The target is adenylate kinase from an unclassified Pseudomonas.

Target sequence: MSQKIIAVVGVSGVGKSTFLKKLQSKVEFQLLQASDVIRQQIQNKENQHLNAEVLRHANIDENQRLLISGFDRLRDPNALIVILDGHTVIESPSGLVDIDAIVFKSMGVTHLVCLVEDPREILRRRTSDIERARPDRSLSYLETYQLHAQSVGFKISLSLGVPFTVLSSGCLEWMEHIIKEY

Starting binder sequence: MLPWKYLKSAEGKIGRVLGVAAIETKKEVTIKAVLKNKKGKIVSAEVSKPKNSDKTVDEVLDELVELLLKA

A model of the two together, with the target as the first chain:
Amino acid sequence: MSQKIIAVVGVSGVGKSTFLKKLQSKVEFQLLQASDVIRQQIQNKENQHLNAEVLRHANIDENQRLLISGFDRLRDPNALIVILDGHTVIESPSGLVDIDAIVFKSMGVTHLVCLVEDPREILRRRTSDIERARPDRSLSYLETYQLHAQSVGFKISLSLGVPFTVLSSGCLEWMEHIIKEY
Amino acid sequence: MLPWKYLKSAEGKIGRVLGVAAIETKKEVTIKAVLKNKKGKIVSAEVSKPKNSDKTVDEVLDELVELLLKA
Repeated sequence: MSQKIIAVVGVSGVGKSTFLKKLQSKVEFQLLQASDVIRQQIQNKENQHLNAEVLRHANIDENQRLLISGFDRLRDPNALIVILDGHTVIESPSGLVDIDAIVFKSMGVTHLVCLVEDPREILRRRTSDIERARPDRSLSYLETYQLHAQSVGFKISLSLGVPFTVLSSGCLEWMEHIIKEY
Repeated sequence: MLPWKYLKSAEGKIGRVLGVAAIETKKEVTIKAVLKNKKGKIVSAEVSKPKNSDKTVDEVLDELVELLLKA
């Protein structure tokens, strides 16, 4: 039985952590958070004193390389289900940046799940003076951001030949069903 | 049945499944598929059901298969 690697994505503030905590109380899986994987991989390389690796590219592509290598190191090969808490789109000062499908392919993702939420709930959970000062612009931005993240997610799933599922953040039943079919 | 599993099991009839999206909102479920049909053409179709509908997911998938065969 081959290991299943499920990427769960969604914009910051969508409720991924709460969703995954509730899910984990019901079904067994290894959870790896992309930011923690990257952070641990940076610390691991610094402890090995490998200057050539530290001097490599410090950019969005470098974080994705660290994610791929760190995921491979931290992933439990005996787990039936591994869930990666990640993103298909990253917010940057120059706008939204799409994550290349090769990143998900390199990690062996077998199913992509995108969580969505009411933009008003997302805005409430995010703290930003700019967002609070211009709520109408922030709601429109968040709506567009969620649609774009879904579009990129589906594009990735087509490239990998794997299923793509969009869920409201409170809909654990379908996620449990996805896991049980593995 | 999960949409991707249903459609993969039907590949002998409809062609090679390239992608499946299942989109659940508060009011409806939408299932979209992209495939390379038996004539080698890339085709897609989608079907939605309201959540308050008596229609089952399997019935929605049957309808989707019919649309993909017509595409």

All structures and effects on binding are computed predictions, presumably reasonable guesses, rather than measurements.

## Design 1

Q: The starting binder has no reliably placed contacts. Could substituting A to P at position 22 and E to Q at position 24, both in its first strand, give it a tighter hold?

A: No, the predicted hold is looser, and the start remains the baseline. Placement is still uncertain, so contacts cannot explain why.

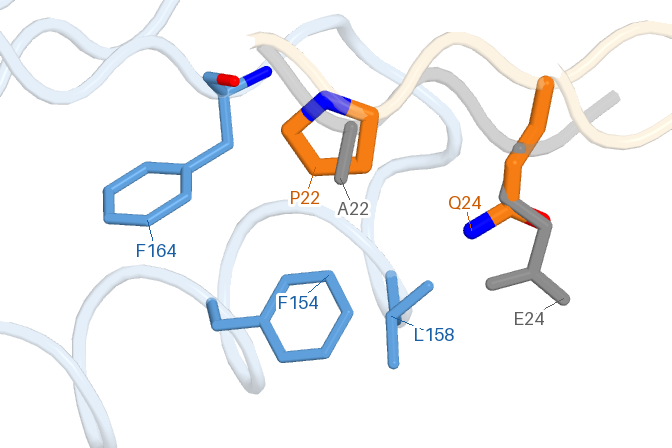
A to P at position 22 and E to Q at position 24, old binder overlaid on the new pose, with old side chains gray, new ones orange, and target F154, L158 and F164 blue. Only one of the repeated predictions is pictured each time, with dashes for its possible hydrogen bonds; some don't hold up in repeat predictions, and the text doesn't count them.

## Design 2

Q: What does pairing A to P at position 22 with D to K at position 62, in the second helix, do to binding?

A: It weakens predicted binding. Neither version docks convincingly, though proline generally suits strands poorly.

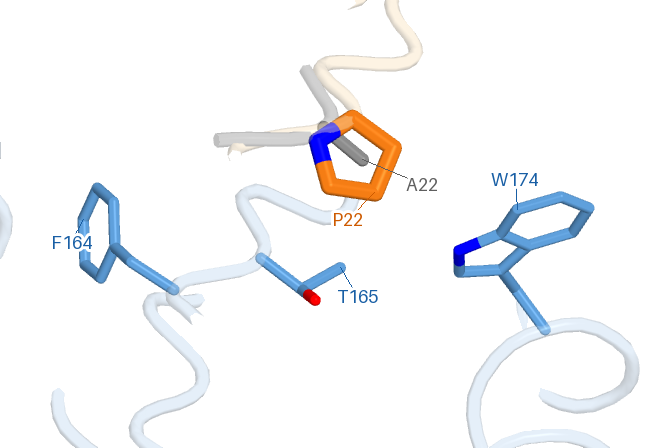
A to P at position 22, with target F164, T165 and W174.

## Design 3

Q: How would L to V at loop position 2 and I to P at strand position 23 change the interaction?

A: They would weaken the modelled interaction. No dependable contacts emerge; proline may again disturb the strand.

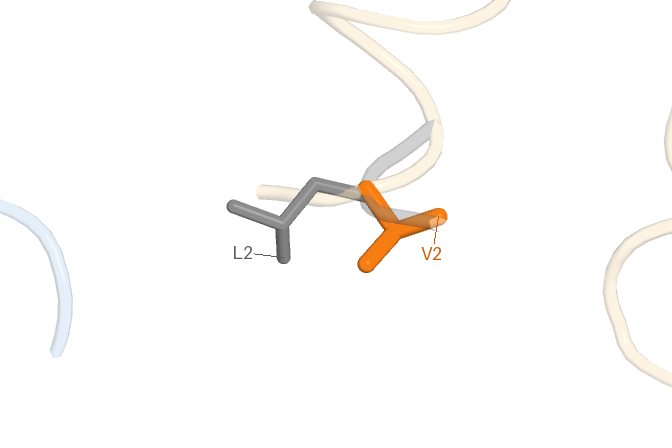
L to V at position 2, old binder overlaid on the new pose, with no target residue close enough to draw.

## Design 4

Q: Binder E24 has no established partner. Could E to L at position 24 tighten the hold?

A: Yes, the predicted hold is far tighter, and this becomes the baseline. L24 forms a backbone hydrogen bond with target V166 and rests against target L167 and W174. Leucine probably suits this greasy patch, where burying glutamate's charge would be costly, allowing the binder and target strands to pair.

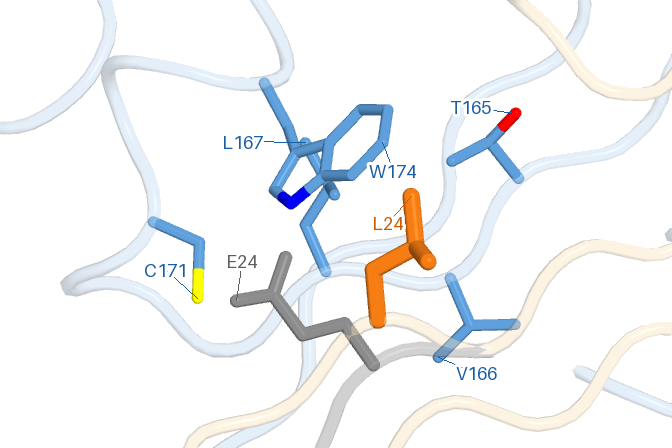
E to L at position 24, with target V166, L167 and W174.

## Design 5

Q: Binder L2 nestles against target helix residues W174, H177, I178 and E181, while binder A22 pairs its backbone with target F164 and V166. What do L to N at position 2 and A to F at position 22 do to binding?

A: They greatly weaken predicted binding. The binder loses its defined placement, possibly in part because polar asparagine replaces a hydrophobic anchor.

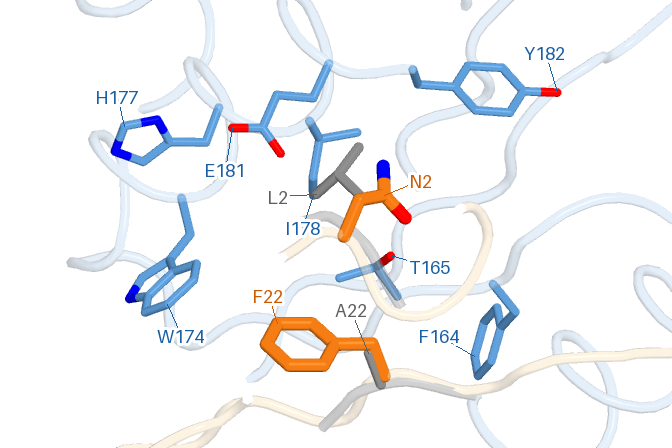
L to N at position 2 and A to F at position 22, with target F164, W174, H177, I178 and E181.

## Design 6

Q: How would L to N at position 2 alone, replacing that helix-facing leucine, change the interaction?

A: It would weaken it, by prediction. N2 touches target Y182 instead. Binder M1 reaches target W174 and H177, but binder V57 loses W174. The rearrangement seems an incomplete replacement for leucine.

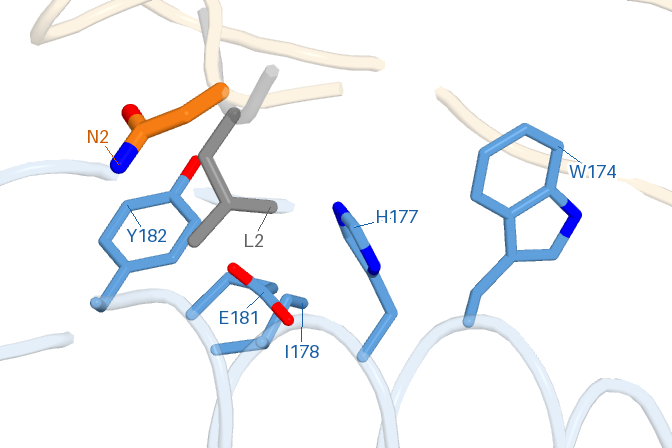
L to N at position 2, with target W174, H177 and Y182.

## Design 7

Q: Could L to F at position 2, putting a larger hydrophobe against the same target helix, tighten the hold?

A: No, the computed hold is far looser. F2 keeps leucine's partners and adds target H111, so lost contacts are no explanation. Shape may matter as well as hydrophobicity.

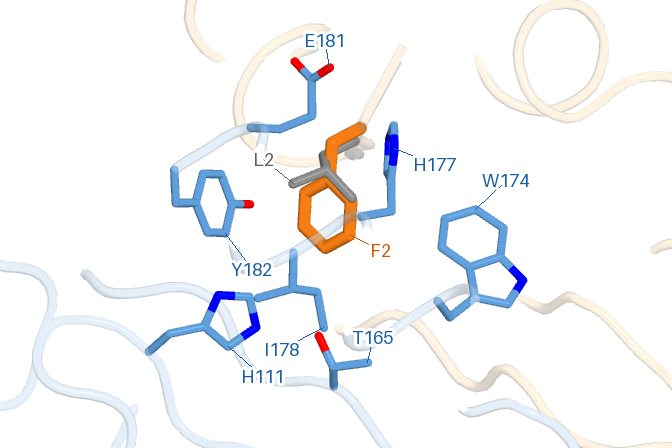
L to F at position 2, with target H111, W174, H177, I178 and E181.

## Design 8

Q: Binder strand residue L18 grazes target L158 and G161, and binder loop residue T25 grazes target V116, S168 and C171. What do L to M at position 18 and T to S at position 25 do to binding?

A: They sharply weaken predicted binding. M18 adds faint contacts with target S157 and V162, S25 loses V116, and binder W4 loses target G161. These small shifts do not readily explain the drop.

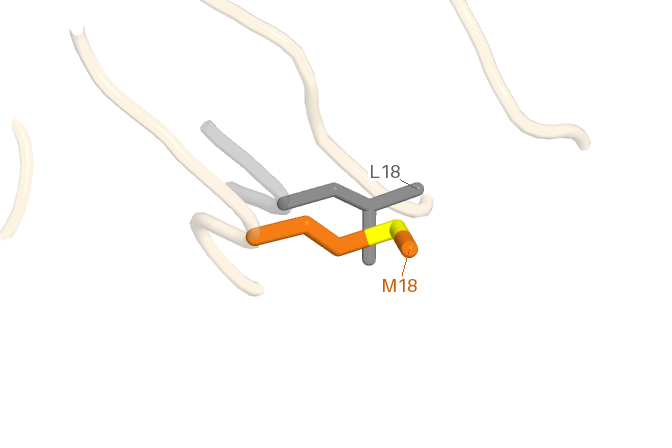
L to M at position 18, with no target residue close enough to draw.

## Design 9

Q: Binder L18 makes only glancing contacts, while V57, in the binder's second helix, leans on target W174. How would L to V at position 18 and V to F at position 57 change the interaction?

A: They likely wouldn't change the predicted interaction, and the baseline stays. Both positions keep their partners. Binder K26 gains packing with target S168 while binder V34 loses target F154, perhaps an even trade.

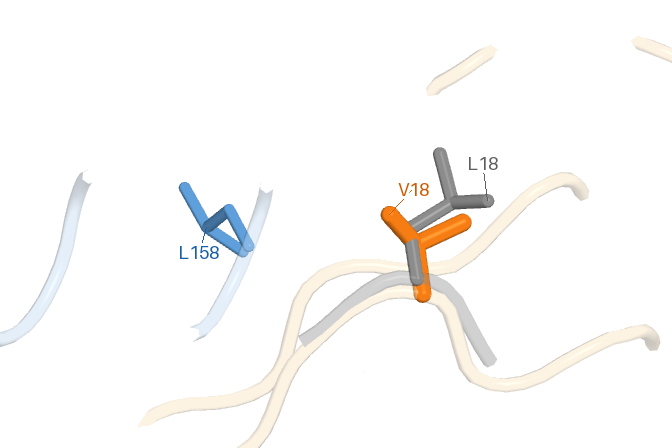
L to V at position 18, with target L158.

## Design 10

Q: K5, in the binder's first helix, forms a salt bridge with target E181, and binder A22 pairs with the target strand. Could K to R at position 5 and A to P at position 22 tighten the hold?

A: No, a far looser hold is predicted, and docking becomes uncertain. Proline lacks the backbone NH used in strand pairing, making it the likelier cause, though neither substitution is isolated.

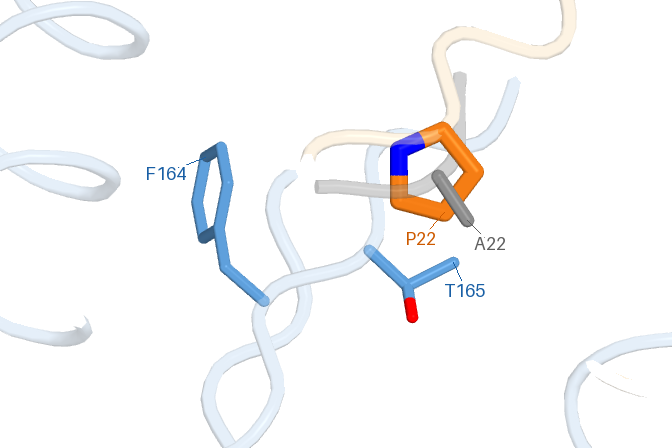
A to P at position 22, with target F164 and T165.

## Design 11

Q: Binder loop residue K26 hydrogen-bonds through its backbone to target S168. What does K to F at position 26 do to binding?

A: It greatly weakens modelled binding. The binder has no clear placement, perhaps because a bulky ring suits this loop poorly.

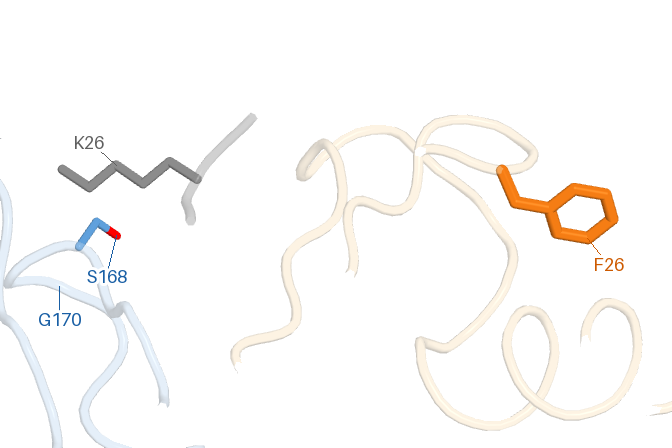
K to F at position 26, overlaid on the baseline pose, with target S168 and G170.

## Design 12

Q: Binder A22 pairs with target F164 and V166, and V34, in the binder's second strand, contacts target F154 and L158. How would A to E at position 22 and V to A at position 34 change the interaction?

A: They would be expected to weaken it greatly. No reliable arrangement remains. Charge near a hydrophobic surface, reduced packing at position 34, or both could be responsible.

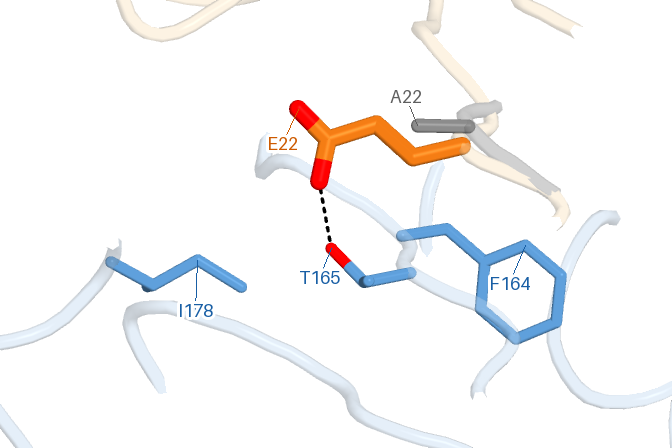
A to E at position 22, with target F164, T165 and I178.

## Design 13

Q: Binder A22 and K26 both bond to the target strand through their backbones. Could A to R at position 22 and K to S at position 26 tighten the hold?

A: No, the predicted hold is much looser. R22 keeps its pairing and adds a salt bridge with target E181, but S26 only brushes target S168 and C171. Binder V29 gains target W174, while binder L2 and V57 lose it, and L2 also loses target I178. The losses apparently outweigh the salt bridge.

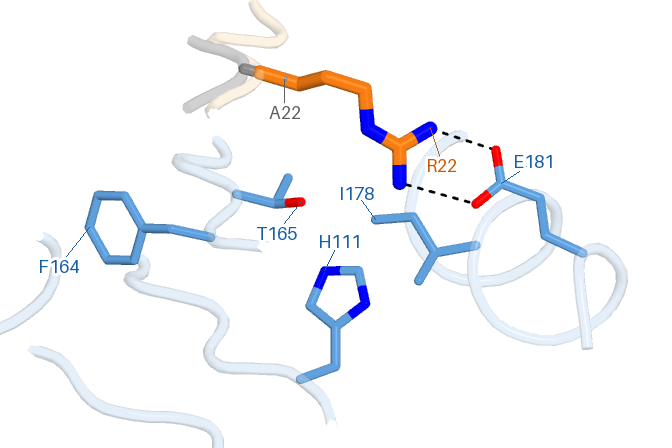
A to R at position 22, with target H111, F164, I178 and E181.

## Design 14

Q: Binder A21 sits against target F154, beside the backbone-paired A22. What do A to N at position 21 and A to V at position 22 do to binding?

A: They weaken predicted binding severely. The pairing survives, and N21 touches target F154 and F164. A polar amide among aromatic rings may be costly, or branched valine may fit poorly.

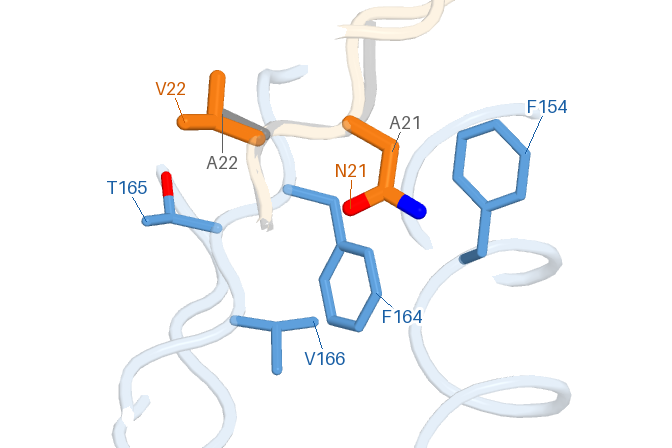
A to N at position 21 and A to V at position 22, with target F154, F164 and V166.

## Design 15

Q: Binder L2 lies against the target helix, and binder V20 pairs its backbone with target F164. How would L to F at position 2 and V to I at position 20 change the interaction?

A: They would weaken the computed interaction. I20 keeps its pairing, F2 trades target H177 for H111, and binder W4 loses target G161 and V162. The drop is milder than with F2 alone, so isoleucine may partly compensate.

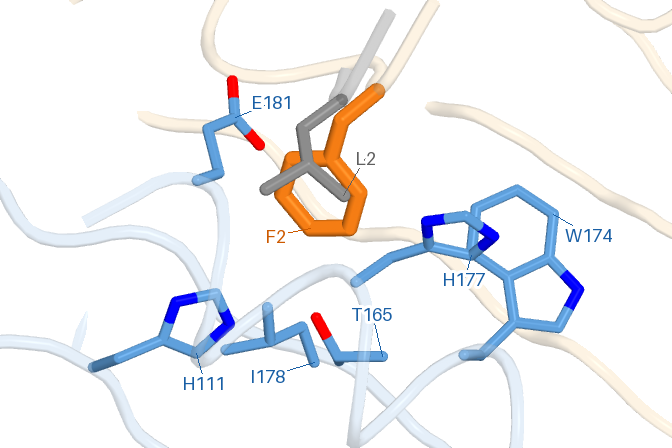
L to F at position 2, with target H111, W174, I178 and E181.

## Design 16

Q: Binder L18 skims target L158 and G161, and binder A22 makes backbone bonds with target F164 and V166. Could L to K at position 18 and A to F at position 22 tighten the hold?

A: Yes, a tighter hold is predicted, and both substitutions join L24 in the baseline. F22 keeps the pairing and reaches target W174, while K18 remains peripheral and binder W4 loses target G161 and V162. Aromatic packing plausibly helps, as may lysine at the interface rim, but neither can be credited alone.

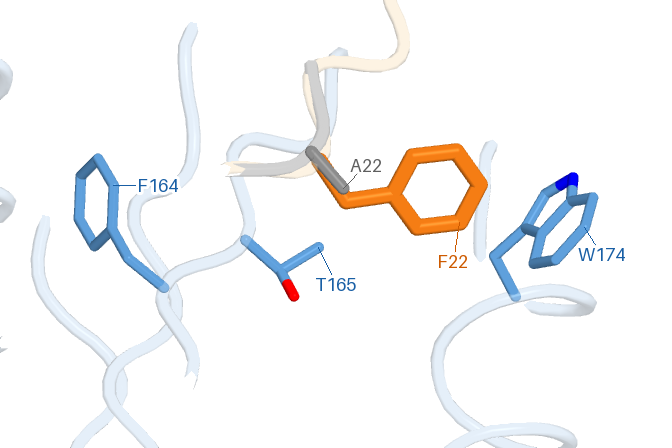
A to F at position 22, with target F164, T165 and W174.

## Design 17

Q: Binder L2 still contacts target W174, H177, I178 and E181. What does L to N at position 2 do to binding in this baseline?

A: It greatly weakens predicted binding. Placement becomes unreliable, as in design 5, suggesting that F22 cannot stand in for the leucine anchor.

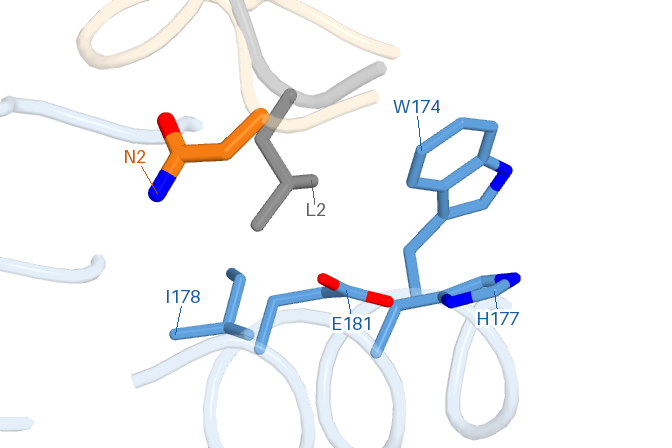
L to N at position 2, overlaid on the baseline pose, with target W174, H177, I178 and E181.

## Design 18

Q: Binder K26 retains its backbone bond to target S168. How would K to E at position 26 change the interaction?

A: It would weaken the predicted interaction. The binder sits differently, and E26 finds no consistent partner. The side chain may influence how this loop presents its backbone.

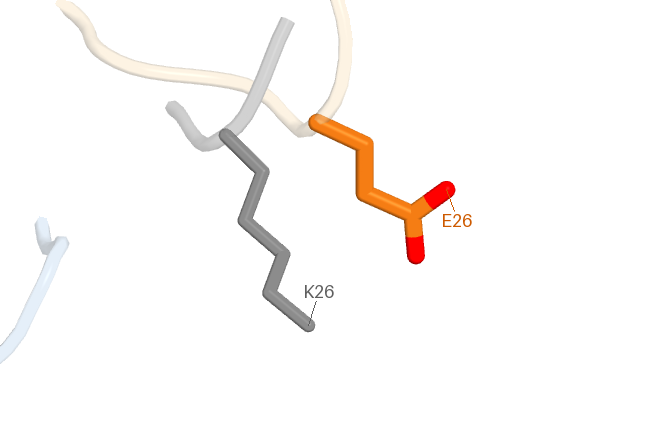
K to E at position 26, old binder overlaid on the new pose, with no target residue close enough to draw.

## What the predictions favor

Design 16 is the best overall, with a confidently modelled interface and far better predicted binding than the start. It carries L to K at position 18, A to F at position 22 and E to L at position 24.

Final binder sequence: MLPWKYLKSAEGKIGRVKGVAFILTKKEVTIKAVLKNKKGKIVSAEVSKPKNSDKTVDEVLDELVELLLKA

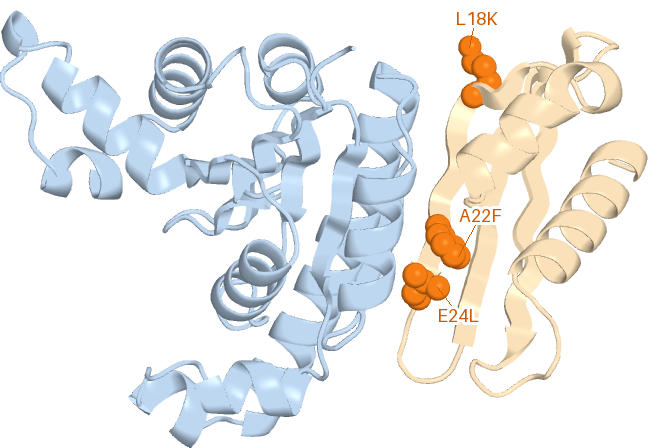
The final complex, with the target pale blue, the binder pale orange and side chains that differ from the start as orange spheres.

The predictions favor a binder strand whose backbone at positions 20, 22 and 24 pairs with target F164, V166 and S168, followed by lysine at loop position 26. They also favor a hydrophobic cluster around target W174: leucine at binder positions 24 and 2, valine at 57, and phenylalanine at 22, whose gain comes together with lysine at 18. In support, binder A21 and V34 meet target F154 and L158, binder W4 meets target H111, P163 and I178, and binder K5 forms a salt bridge with target E181.

They disfavor glutamate at binder position 24, asparagine or phenylalanine at 2, and phenylalanine or glutamate at 26. Proline in the pairing strand and charge at 22 also look unfavorable, though these appear only alongside other substitutions. Extra contacts seem to be worth little if they disturb the strand pairing or the cluster around W174.